User: The target is an SDR family NAD(P)-dependent oxidoreductase from Mycobacteriales, possibly just one domain of it.

Target sequence: MTNTATFTTLITGVSSGLGAELARQSAALGHDLALCARRTDRLDELATEITASNPSVTVRTYALDVTEGDAVREVFRTADADAGGLDRI

Starting minibinder: SNRHEMVFSLMQLPNIPGATKADVDDYLADHAKLSDDQLKDYVSDMKEVFDKRGMSLARDIRDVLRNNAGYFSDKTKALLRRMAELAD

How does this design sit on the target?

Reply: Binder Leu13, Ile16, Ala19 and Val24 gather around target Leu18, with binder Tyr27 against target Gly13 and Gly19. The binder's third helix covers target Val72, Phe76 and Ile89 and forms salt bridges to Arg73, Asp80 and Asp87. Its N-terminal loop runs along the target's last residues. All structures and binding effects here are computed, not measured.

User: Taking that as the first reference, does I16L/L34I bind less or more avidly?

Reply: Far less avidly, by prediction. In the reference, binder Ile16 rests on target Leu18, Glu21 and Leu22, and binder Leu34 on target Val66 and Thr67. The mutant cannot be placed reliably. Both mutations change only branching, so shape may matter, but neither can be blamed alone.

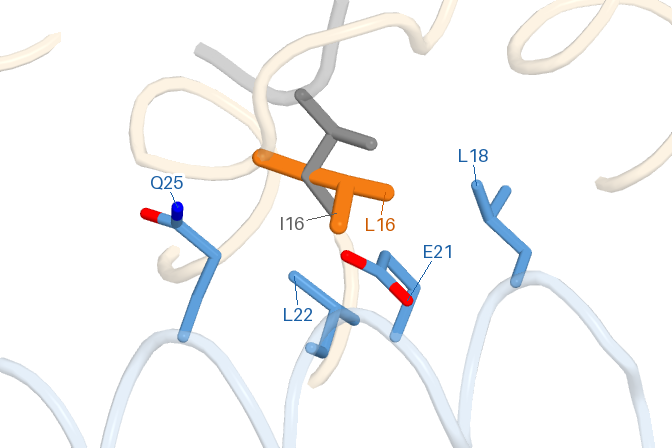
I16L near target Leu18, Glu21, Leu22 and Gln25, with the old side chain gray, the new one orange and target residues blue. Here and below, any dashes link polar atoms that lie close in one sampled model; the discussion ignores those that don't recur across predictions.

User: Does H31F bind less well than the reference?

Reply: No, it is predicted to bind about as well. Binder His31 grazes target Thr12 and Val66, whereas phenylalanine settles against Val66. The binder shifts, gaining N-terminal contacts while its Leu13 leaves target Leu18, so the changes may cancel. The mutation is not kept.

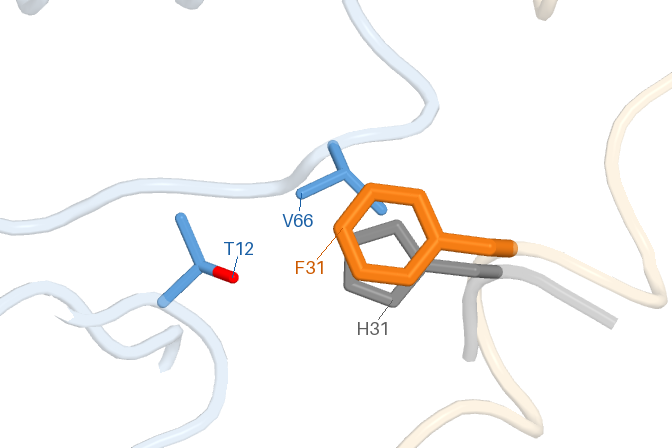
H31F beside target Thr12 and Val66.

User: Does E5D retain less affinity?

Reply: No, predicted affinity is about the same, and the reference stands. Glutamate skims target Asp87 and Arg88, and aspartate skims Arg88 and Ile89. Shortening such a loosely engaged side chain probably costs little.

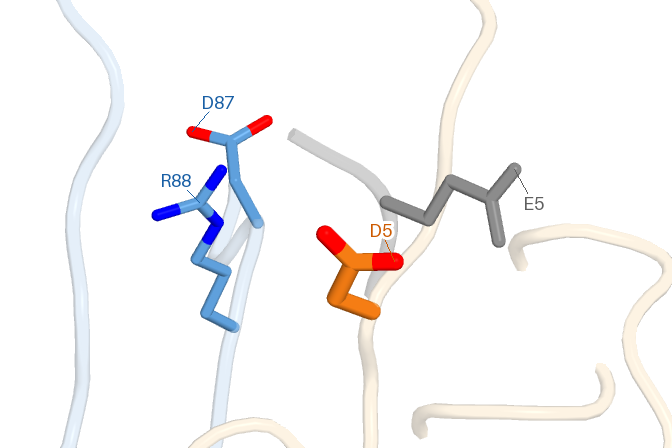
E5D near target Asp87 and Arg88.

User: What's the binding verdict on M46F/K52A?

Reply: Unfavorable: weaker predicted binding. Binder residue 46 moves from target Ile89 to Val72 and Phe76, and alanine removes the salt bridge to target Asp80. Binder Tyr42 also loses target Phe76, and binder Arg53 its hydrogen bond to target Leu86. Either mutation could be responsible.

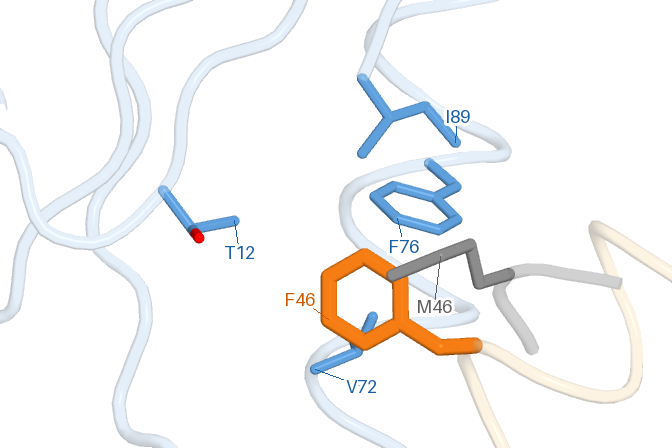
M46F among target Thr12, Val72, Phe76 and Ile89.

User: Does I16V/Y42L bind less or more avidly than the reference?

Reply: Less avidly, as modelled. Valine keeps target Leu18 and Leu22 but loses Glu21. Binder Tyr42 spans target Val66, Val72 and Phe76, while leucine reaches only Phe76. The smaller side chains together may give up more than the shifted pose recovers through new backbone hydrogen bonds.

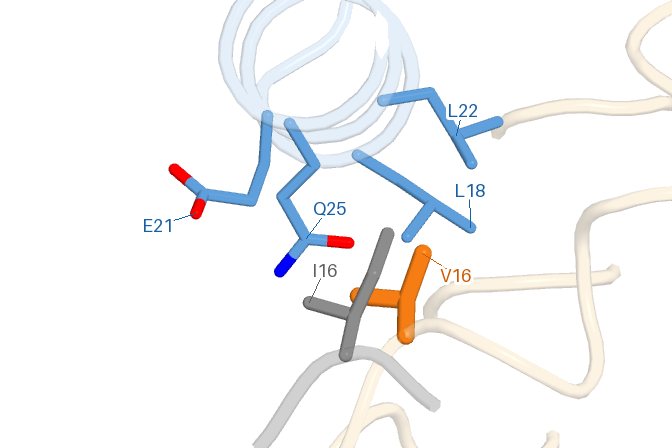
I16V against target Leu18, Glu21, Leu22 and Gln25.

User: Does M46F alone bind less well?

Reply: Yes, less well in the prediction. Phenylalanine trades methionine's contact with target Ile89 for Phe76, which binder Tyr42 again loses. The rigid ring seems to compete with its neighbor, whereas flexible methionine reaches a separate spot. The starting design remains the reference.

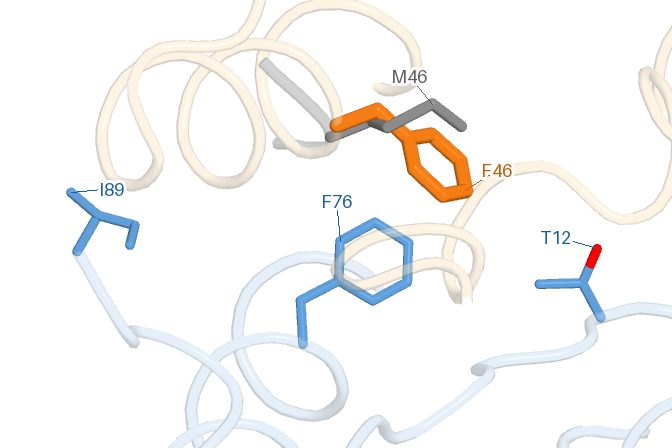
M46F with target Thr12, Phe76 and Ile89.

User: Does Q12L retain less affinity than the reference?

Reply: No, it is predicted to hold more. Gln12, in the binder's first helix, only brushes target Leu22 and Arg88, while leucine lies against target Ser26 and His31. A nonpolar side chain may be easier to bury here, though the pose also shifts and adds N-terminal contacts. Q12L joins the reference.

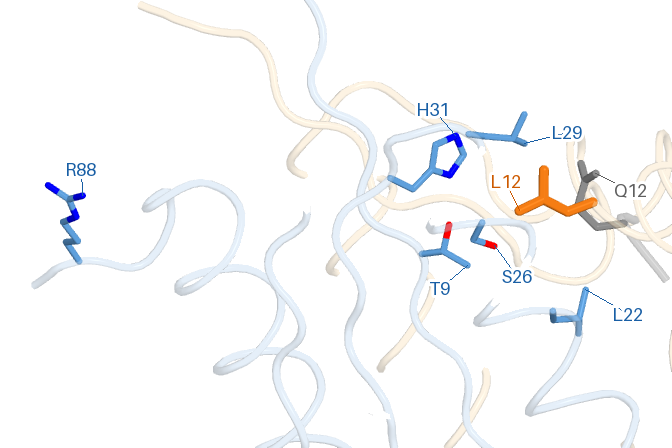
Q12L amid target Leu22, Ser26, His31 and Arg88.

User: What's the verdict on adding M11D?

Reply: Favorable: stronger computed binding. Binder Met11 has no stable partner, but aspartate forms a salt bridge with target Arg88, a plausible source of the gain. The binder moves again, giving up the recent N-terminal contacts while its Met46 and Val49 meet target Ile89. M11D is carried forward too.

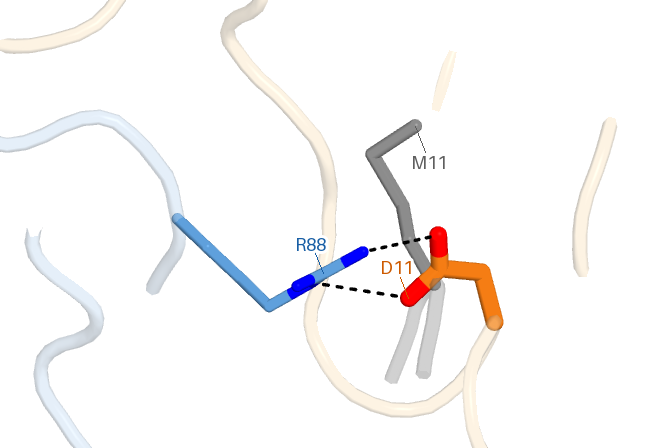
M11D beside target Arg88.

User: Does V49L bind less or more avidly than this reference?

Reply: Less avidly, by prediction. Val49, on the binder's third helix, fits among target Phe76, Leu86 and Ile89. Leucine keeps Phe76 but exchanges the other two for charged Asp80, and binder Arg53 switches its salt bridge from target Asp87 to Asp80. Leucine may be too long for this hydrophobic patch.

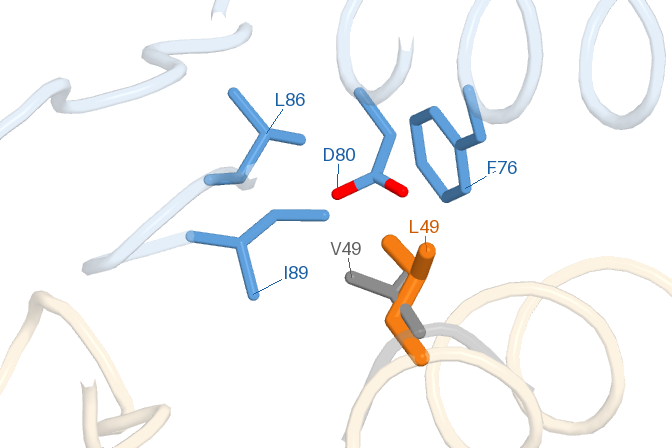
V49L among target Phe76, Asp80, Leu86 and Ile89.

User: Does M6I bind less well?

Reply: Yes, it is expected to bind less well. Met6, in the binder's N-terminal loop, stretches across target Leu86, Asp87, Arg88 and Ile89. Isoleucine misses Arg88, perhaps for lack of reach. Binder Val49 also loses target Leu86, and binder Arg53 makes the same switch of partners.

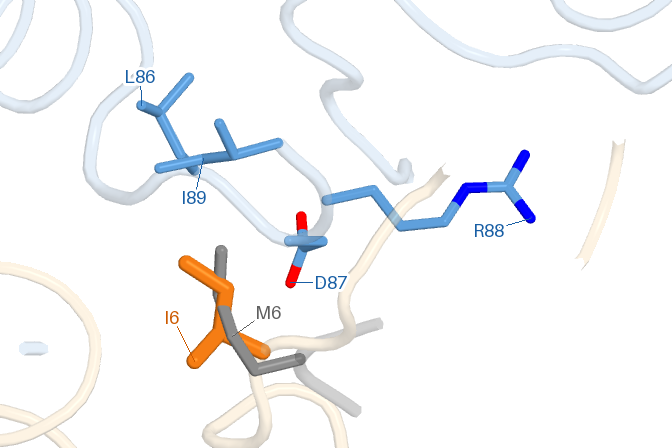
M6I along target Leu86, Asp87, Arg88 and Ile89.

User: Does L34M retain less affinity?

Reply: Yes, its computed affinity is lower. In this binder loop, both side chains contact target Val66 and Thr67, and binder Gln38 even gains a hydrogen bond to the backbone of target Thr67. The contacts do not explain the decline.

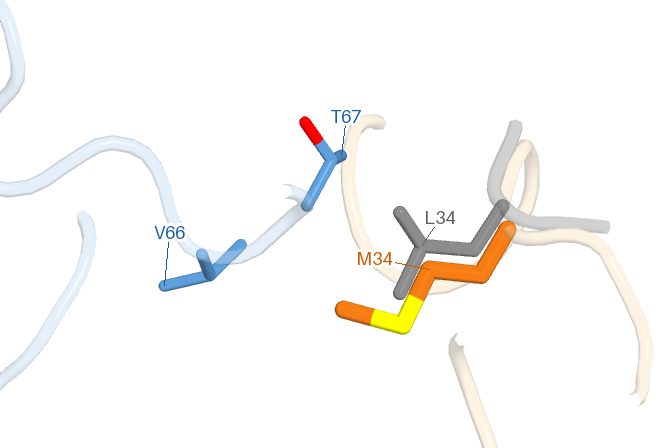
L34M beside target Val66 and Thr67.

User: What's the binding verdict on S1T/Q38V?

Reply: Unfavorable: much weaker predicted binding. Binder residue 1 goes from no lasting contact to grazing target Thr4, and valine sits more firmly on target Thr67 than glutamine does. However, binder Asp45 loses target Val72, and binder Val49 loses target Phe76 and Leu86. The third helix may be seated less well, though the two mutations' effects cannot be separated.

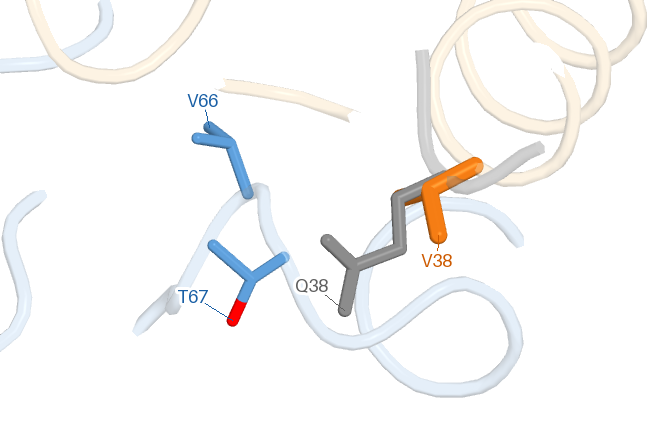
Q38V near target Val66 and Thr67.

User: Does V24N/Y27K bind less or more avidly?

Reply: Far less avidly, as modelled. Binder Val24 touches target Leu18, while binder Tyr27 covers target Gly13, Leu18, Gly19 and Leu22 and hydrogen-bonds to the Thr12 backbone. No dependable placement emerges for the mutant. An amide and a charge probably suit this largely nonpolar surface poorly.

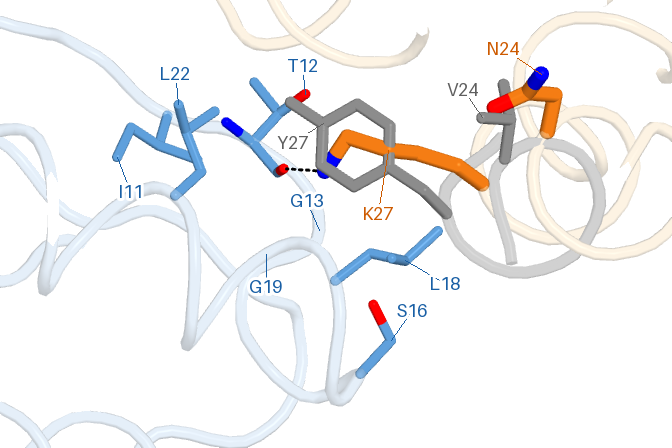
Y27K and V24N near target Thr12, Gly13, Leu18, Gly19 and Leu22.

User: Does V7I bind less well than the reference?

Reply: Yes, less well in the prediction. Val7, in the binder's N-terminal loop, rests on target Arg88 and makes backbone hydrogen bonds with target Asp87 and Ile89. Isoleucine loses those bonds and only grazes Arg88 and Ile89. Its extra bulk may keep the two backbones from pairing.

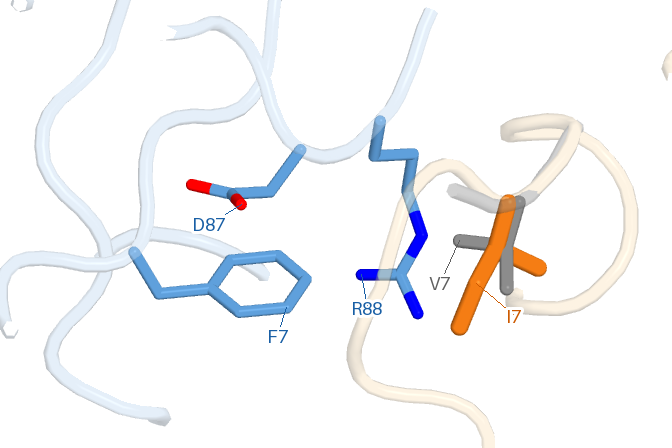
V7I near target Phe7, Asp87 and Arg88.

User: Does Y27T/E48Y retain less affinity?

Reply: Yes, it is predicted to retain far less. Threonine replaces the broad coverage of binder Tyr27 with a hydrogen bond to target Ser16. Binder residue 48 goes from skimming target Arg73 and Arg77 to resting on Arg77. Glycines leave room for a flat ring, so losing it is a plausible cost, but E48Y may contribute.

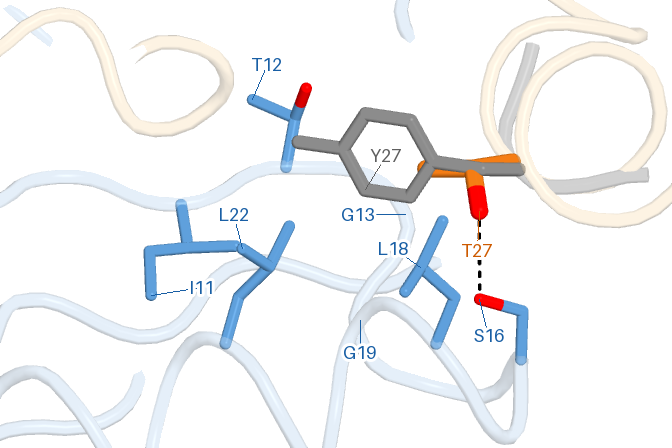
Y27T near target Thr12, Gly13, Ser16, Leu18, Gly19 and Leu22.

User: What's the binding verdict on E5Y/K33R?

Reply: Favorable: stronger modelled binding. Binder Glu5 brushes target Phe7 and Asp87, and tyrosine merely brushes Arg88. Binder Lys33 has no regular partner, while arginine approaches target Arg38, which should repel it. These contacts leave the gain unexplained. Both mutations enter the reference.

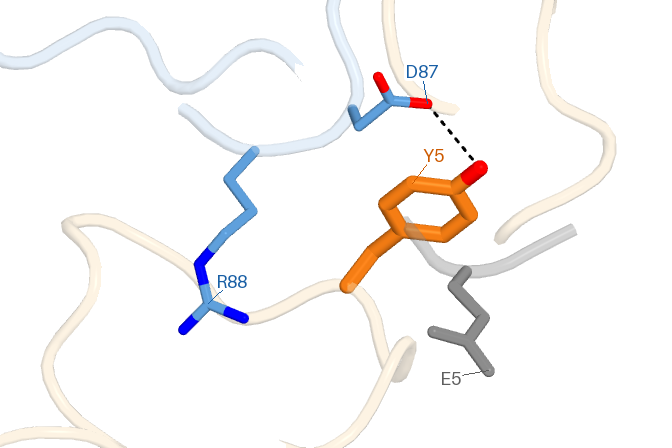
E5Y near target Asp87 and Arg88, with the old binder laid onto the new pose.

User: In this background, does L34M bind less or more avidly than the reference?

Reply: About equally avidly, by prediction. Methionine again keeps leucine's contacts with target Val66 and Thr67. Binder Asp30 gains target Val66, while binder Leu12, Asn15 and Gln38 lose contacts. The mutation's effect apparently depends on its background, and it is not kept.

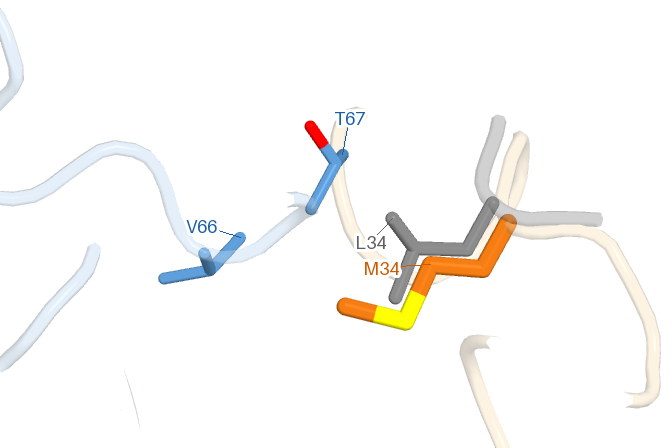
L34M next to target Val66 and Thr67.

User: Which design comes out best overall?

Reply: The one carrying E5Y/M11D/Q12L/K33R. It is predicted to bind far better than the starting design, and its interface is modelled with confidence.

Final sequence: SNRHYMVFSLDLLPNIPGATKADVDDYLADHARLSDDQLKDYVSDMKEVFDKRGMSLARDIRDVLRNNAGYFSDKTKALLRRMAELAD

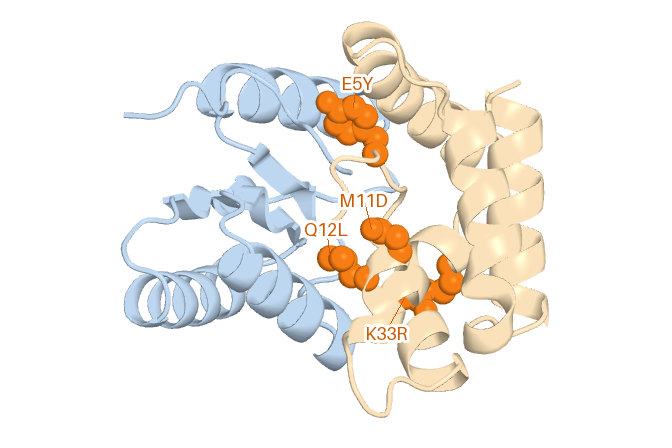
The whole final complex, with the target pale blue, the binder pale orange and the side chains that differ from the start as orange spheres.

User: What does this target want from a binder?

Reply: The predictions favor nonpolar coverage of two patches. Around target Leu18, Leu22 and the nearby glycines, that means aliphatic side chains at binder positions 12, 13, 16 and 24 and a broad ring at 27. Across target Val66, Val72, Phe76 and Ile89, it means binder Leu34, aromatic Tyr42, flexible Met46 and compact Val49.

They also favor complementary charges, with binder Asp11 facing target Arg88, and binder Asp45, Lys52 and Arg53 facing target Arg73, Asp80 and Asp87, respectively. Along the target's last residues, they prefer a long methionine at binder position 6 and a small valine at 7. Binder Tyr5 and Arg33 are supported only as a pair.

The predictions argue against extra bulk at binder positions 7, 46 and 49, and against isoleucine at 6. Polar replacements at 24 and 27 and smaller side chains at 16 and 42 also look unfavorable, though that evidence comes only from paired mutations.